The binder covers a largely helical surface of a beta-lactamase from Helicobacter pylori, where exposed aliphatic side chains and tyrosines lie among glutamates and lysines. It is a helical minibinder of 91 residues. All structures here, and all verdicts on whether a mutation helps, harms or leaves binding alone, are computed rather than measured.

Target sequence: MAEPTPEELVLLGIKSYEKQDFSKAKGYFEKACDLNNGGGCSNLGVLYQNGEGVEKNLIKAAYLYSRACELKGSDGCGALGVLYYNGDGVKQDSKKAVALFEKACKLGYKKACEMLKELR

Starting binder: NGLSGSEREEEEQEEKDRQLRDAFFFLALLALIFGLTPQQMRRVLYRARKKIDAGELVDEDVVEREAKRVLELTPEEEEAEDEEELAEAAQ

A model of the two together, with the target as the first chain:
Amino acid sequence: MAEPTPEELVLLGIKSYEKQDFSKAKGYFEKACDLNNGGGCSNLGVLYQNGEGVEKNLIKAAYLYSRACELKGSDGCGALGVLYYNGDGVKQDSKKAVALFEKACKLGYKKACEMLKELR
Amino acid sequence: NGLSGSEREEEEQEEKDRQLRDAFFFLALLALIFGLTPQQMRRVLYRARKKIDAGELVDEDVVEREAKRVLELTPEEEEAEDEEELAEAAQ
Repeated sequence: MAEPTPEELVLLGIKSYEKQDFSKAKGYFEKACDLNNGGGCSNLGVLYQNGEGVEKNLIKAAYLYSRACELKGSDGCGALGVLYYNGDGVKQDSKKAVALFEKACKLGYKKACEMLKELR
Repeated sequence: NGLSGSEREEEEQEEKDRQLRDAFFFLALLALIFGLTPQQMRRVLYRARKKIDAGELVDEDVVEREAKRVLELTPEEEEAEDEEELAEAAQ
């Protein structure tokens, strides 16, 4: 029996999310994150950020975005940057936020480059 | 020719799936930046999926434009769009 790849698990999680089946979405994203998929960790972070299928927990969301950032995910770096910029789940720190946006931008995440110029 | 119609459909679906994965996370980032509610996020995702399924290119600019549009809807306008969506799904 073929196991889903981490990318297939992420897609199954998104499809579950669209149907508002957050319990399944959480399970799929957790499995992908346990397999060291940055997208799985980031998307699990989204559930904690929104309180969907879990109690809202911005501290845990920040941890999951940090893990995604370490797993070569420029998107995780960008999300963590926003949390530091707002002080959501972490102590507000604009210098860390800018550094994370710069890292995401240099890794090819074009929106992070734009945010550096447009955020106030 | 070496490719069956079913193999071509699988390749097209894989590309659409990849676009959906990319759109989902970018939208999640926008939700942090713009303060989208979970319901607003799901509305944008639904619209993005429809465009992807229709073969339209959905890039970050498309997703951002839709997110900004959704943020400006009144509750009455949001209800109207939800009813349209439900009516379409029921067909």

Each variant is made from the incumbent, the best design so far, and compared with it. Mutations carry forward only when their variant becomes the incumbent.

M41I changes a methionine in the binder's second helix that rests against target V46. The variant ranks worse. I41 touches target Y17 instead, which suggests that the shorter, branched side chain cannot reach V46 and that Y17 is a poor substitute.

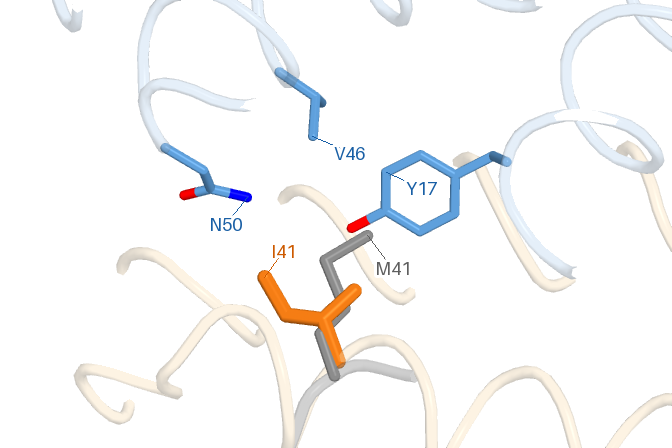
M41I beside target Y17, V46 and N50, with the old side chain gray, the new one orange and target residues blue. Throughout, dashed lines are the polar contacts of just the one model drawn; the description keeps to bonds found in a majority of the models.

A28G, L45E and E60R alter the first, second and third helices respectively. A28 contacts target V46, L45 lies against target E18, and E60 grazes target Y109, K110 and K111. By the model, this variant is far less likely to bind. It cannot be placed reliably on the target, so its contacts are unknown. Repulsion between E45 and target E18 is one plausible cause, and a helix loosened by glycine is another.

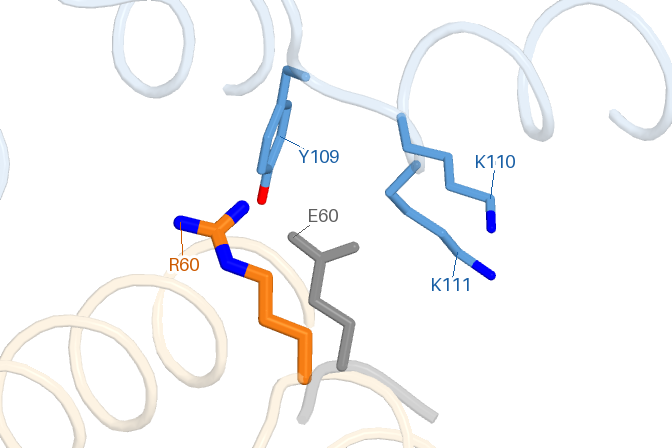
E60R near target Y109, K110 and K111, with the variant superimposed on the incumbent's pose.

D17M replaces a first-helix aspartate that touches target L11. The mutation is expected to reduce affinity. M17 keeps L11 and reaches target K15, while binder R21 loses target V10. The added contact may not make up for removing a negative charge near that lysine.

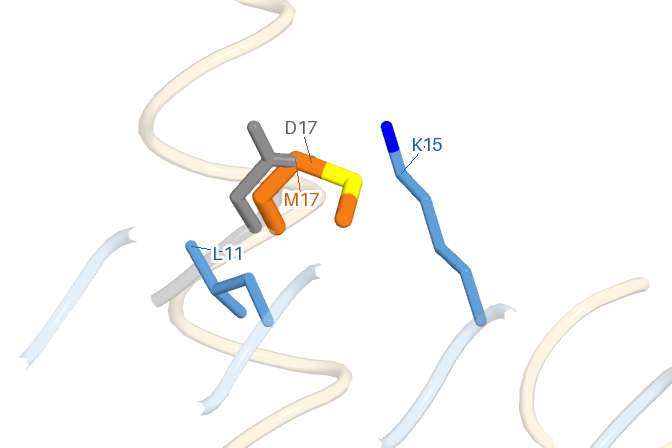
D17M with target L11 and K15.

F25N, L30W and M41V come together. F25, in the first helix, lies on target S42 and D75, L30 has no lasting partner, and M41 meets target V46. The combination ranks worse. N25 retains only D75, W30 reaches target K111, and V41 trades V46 for target Y17. That trade echoes M41I and may contribute, though the three effects cannot be separated.

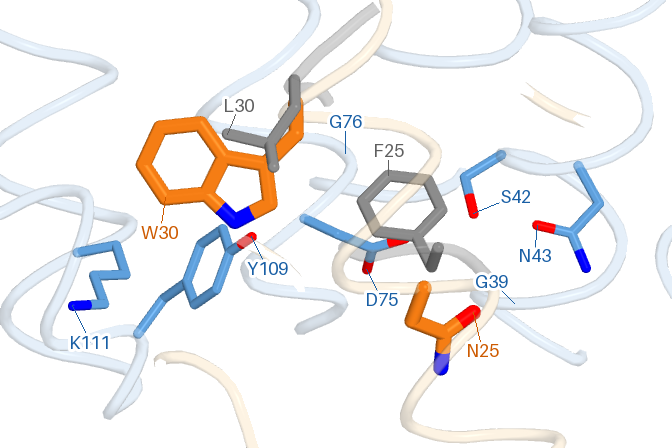
F25N and L30W with target residues including S42, D75, Y109 and K111.

D17L returns to the aspartate beside target L11. Predicted affinity falls sharply. L17 still touches L11, and binder R21 again loses target V10. Both hydrophobic replacements point to a preference for the acidic side chain here, but the contacts do not explain why leucine costs more than methionine.

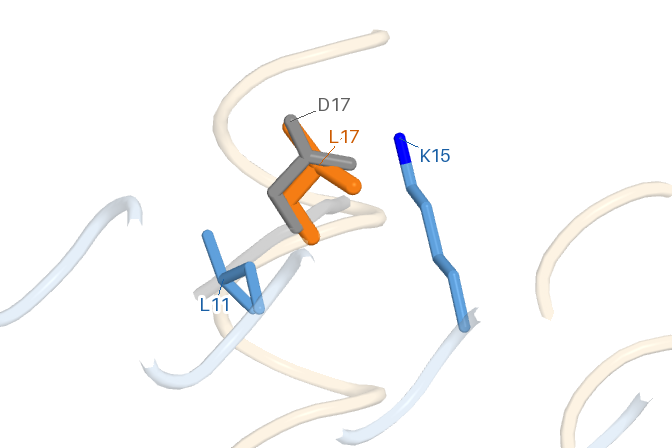
D17L with target L11 and K15.

F25K, P38L and L45S replace the phenylalanine on target S42 and D75, a second-helix proline on target N50 and E52, and the leucine on target E18. The variant ranks far worse. K25 keeps D75 and makes a backbone hydrogen bond with target Y109, L38 adds target Y17, and S45 hydrogen-bonds to E18. The new polar bonds may not repay the cost of shedding water, but the contacts single out no cause.

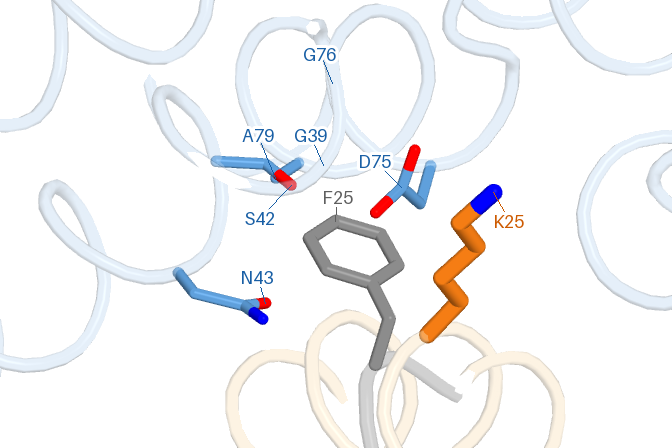
F25K among target residues including S42, N43, D75 and A79.

L32Y, R49K and E64W span three helices. L32, in the first, nestles among target Q49, Y65, A79 and V82, while R49 and E64 form salt bridges with target E18 and K111 respectively. A large reduction in affinity is expected. Y32 exchanges Y65 and A79 for target L83, K49 touches E18 without bridging to it, and W64 has no stable contact. Both the lost charge pairs and the shifted packing could matter.

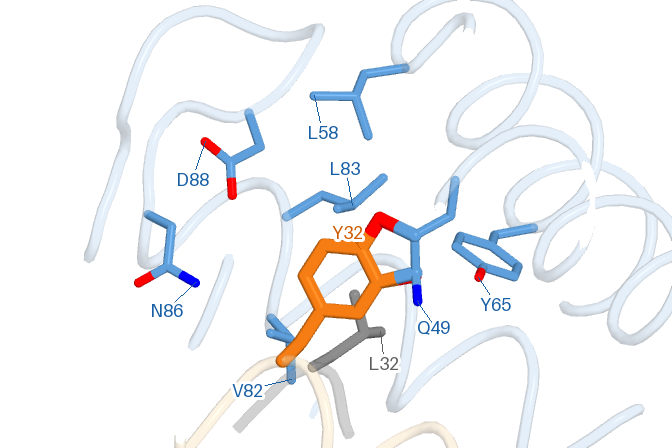
L32Y among target residues including Q49, Y65, V82 and L83.

L32K changes only the leucine seated among target Q49, Y65, A79 and V82. The model finds this variant less likely to bind. K32 gains a salt bridge with target D88 but leaves Y65 and A79, so the charge pair appears to be worth less than leucine's nonpolar fit.

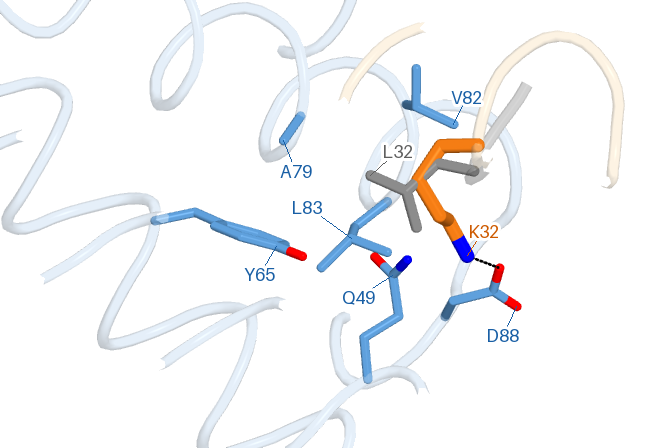
L32K with target Q49, Y65, A79, V82, L83 and D88.

L30S puts a small polar residue at a first-helix position with no consistent target contact. The ranking is essentially unchanged, and the incumbent stays. S30 also finds no partner, which probably explains the tolerance. Binder I33 loses its packing with target V82, and binder R49 its packing with target E18, so such losses need not signal a poorer design.

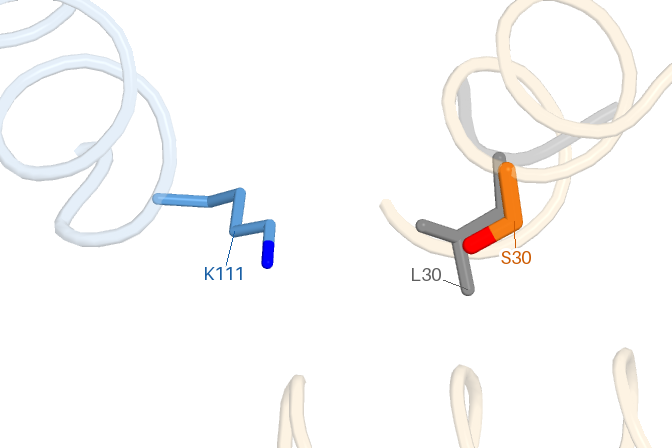
L30S with target K111.

L45V shortens the second-helix leucine next to target E18. It is expected to reduce affinity. V45 keeps E18 and adds target Y17, so its contacts offer no clear explanation. Valine's lower preference for helices is one possibility.

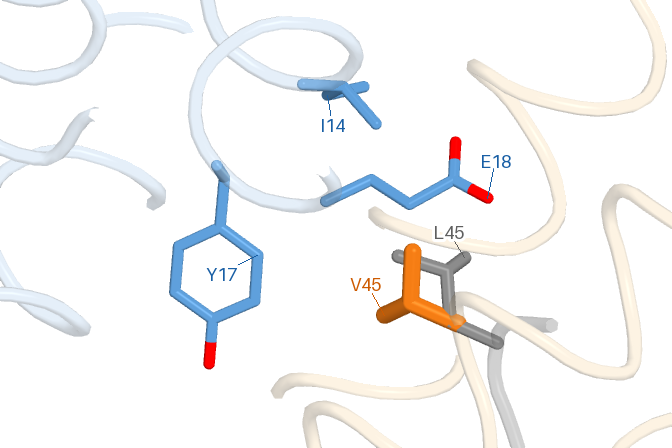
L45V beside target I14, Y17 and E18.

F24Y adds a hydroxyl to a first-helix ring lodged among target I14, Y17 and N43. The variant ranks far worse. Y24 keeps those neighbours and reaches target F29, but shows no hydrogen bond. Burying an unpaired hydroxyl is a likely penalty.

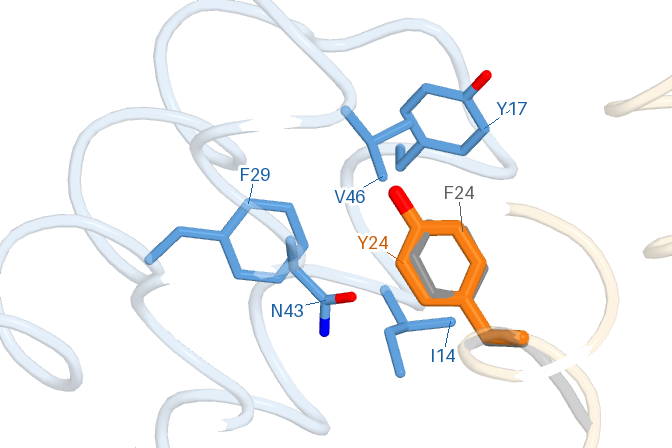
F24Y among target I14, Y17, F29, N43 and V46.

L32F puts an aromatic ring in place of the leucine that meets target Q49, Y65, A79 and V82. Binding becomes much less likely, by the model. F32 touches target L83 and D88 but, like tyrosine and lysine, gives up Y65 and A79. The site seems to need leucine's shape as well as its nonpolar character.

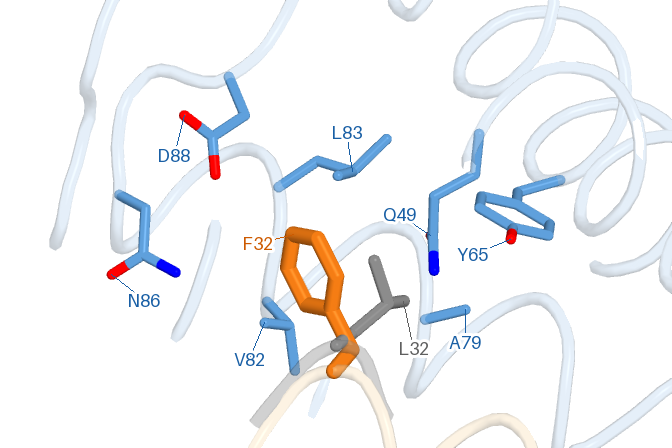
L32F among target residues including Y65, A79, V82, L83 and D88.

R21Q, F24W and R42K all act near the target's N-terminal helix. R21 pairs with target E7 and lies along V10, L11 and I14, and F24 contacts target I14, Y17 and N43. R42, in the second helix, touches target Y17 and Q20 and pairs with E52. The variant ranks far worse, and no dependable bound arrangement emerges. Crowding by tryptophan or weakened charge pairing could be responsible, but neither is isolated.

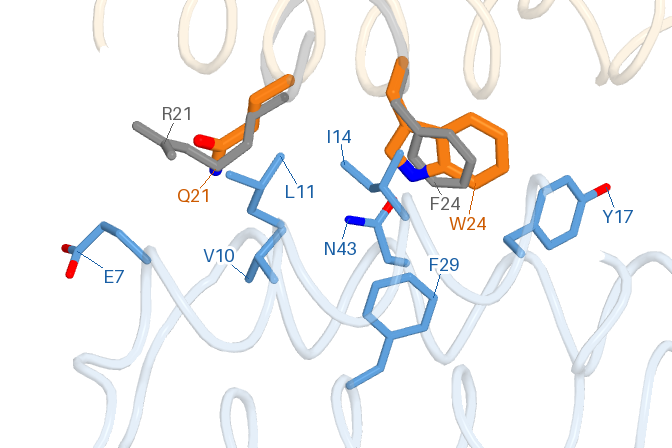
F24W and R21Q with target residues including E7, I14, Y17 and N43.

M41F brings a ring to the second-helix position where methionine touches target V46. It is expected to enhance affinity, and the variant becomes the incumbent. F41 holds V46 and adds target Y17, while binder L29 gains target K111. Phenylalanine apparently spans a gap that isoleucine and valine could not, since each reached Y17 only at the expense of V46.

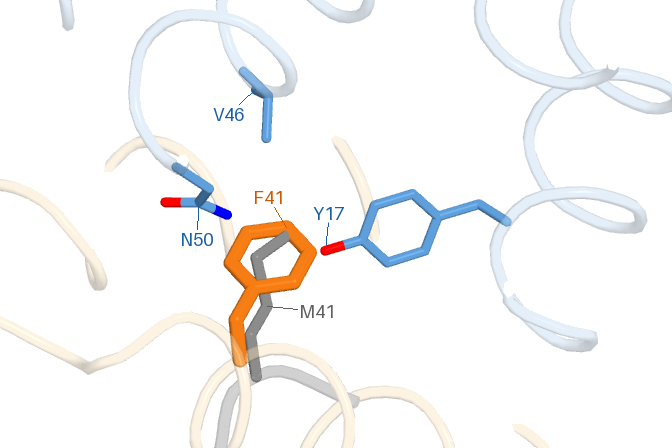
M41F beside target Y17, V46 and N50.

L29V trims a first-helix leucine that, in the M41F incumbent, contacts target G78, Y109 and K111. The variant ranks better, so L29V is carried forward with M41F. V29 keeps G78 and Y109, releases K111 and gains target D75 and A79. Nearby, binder I33 picks up K111 as binder F26 loses it, and binder E60 hydrogen-bonds to Y109. A compact side chain may sit more snugly against this glycine and alanine patch.

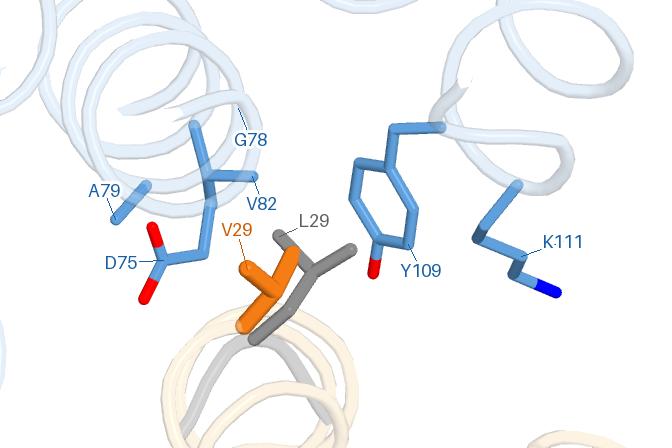
L29V with target D75, G78, A79, V82, Y109 and K111.

F25G, R69K and E78L remove the ring now lying on target S74, D75 and Y109 and change two residues, in the third and fourth helices, that lack regular target contact. The model rates the variant more likely to bind, and all three mutations join the incumbent. G25 only brushes D75, K69 and L78 remain unengaged, and binder E60 gains a hydrogen bond to the backbone of target K111. Removing the ring may let the helix settle, but no mutation can be credited alone.

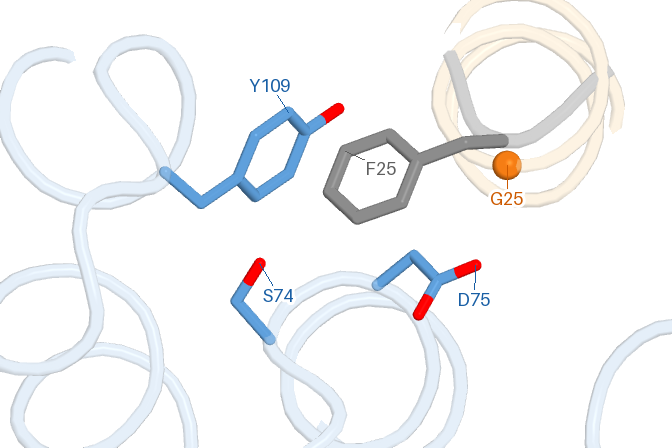
F25G beside target S74, D75 and Y109.

F24R, I33F and E85K alter two first-helix residues and one in the fourth. F24 now contacts target I14, Y17, N43 and V46, I33 meets target V82, K111 and M115, and E85 skims target E18. The set is expected to reduce affinity. R24 keeps the ring's neighbours, adds target F29 and hydrogen-bonds to N43. F33 retains only M115, and K85 lightly touches target E18 and Q20. A charge in a mostly nonpolar site and poorer packing at binder position 33 are both plausible costs.

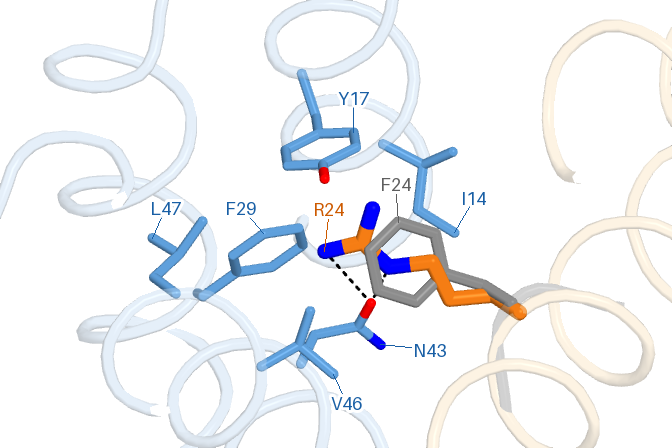
F24R among target I14, Y17, F29, N43, V46 and L47.

The best design overall carries F25G, L29V, M41F, R69K and E78L, and it ranks far better than the start, with a confidently predicted interface.

Final binder: NGLSGSEREEEEQEEKDRQLRDAFGFLAVLALIFGLTPQQFRRVLYRARKKIDAGELVDEDVVEREAKKVLELTPEELEAEDEEELAEAAQ

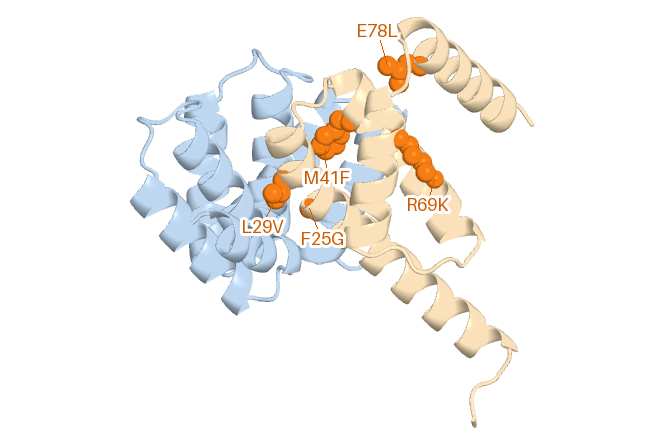
The final complex, with the target pale blue, the binder pale orange and side chains that differ from the start as orange spheres.

Against this target, the predictions favor closely fitted nonpolar side chains on the binder's first two helices. Binder position 24 suits phenylalanine, set among target I14, Y17, N43 and V46, and position 41 suits another, spanning target Y17 and V46. Position 29 prefers compact valine to leucine against target G78 and A79, whereas leucine fares best of the residues tried at positions 32 and 45. Binder position 30 tolerates serine, and position 25 can do without its ring, although the support for glycine comes only from a combined variant.

Around this core, the predictions favor aspartate at binder position 17. The best design also keeps salt bridges from binder R21, R42, R49 and E64 to target E7, E52, E18 and K111 respectively, though none of these binder residues is mutated alone. The substitutions to avoid are methionine or leucine at 17, tyrosine at 24, an aromatic ring or lysine at 32, and beta-branched residues at 41 or 45. An added contact is a poor guide by itself, since many lower-ranked variants gain one, and the model appears to reward side chains whose size and polarity match their site.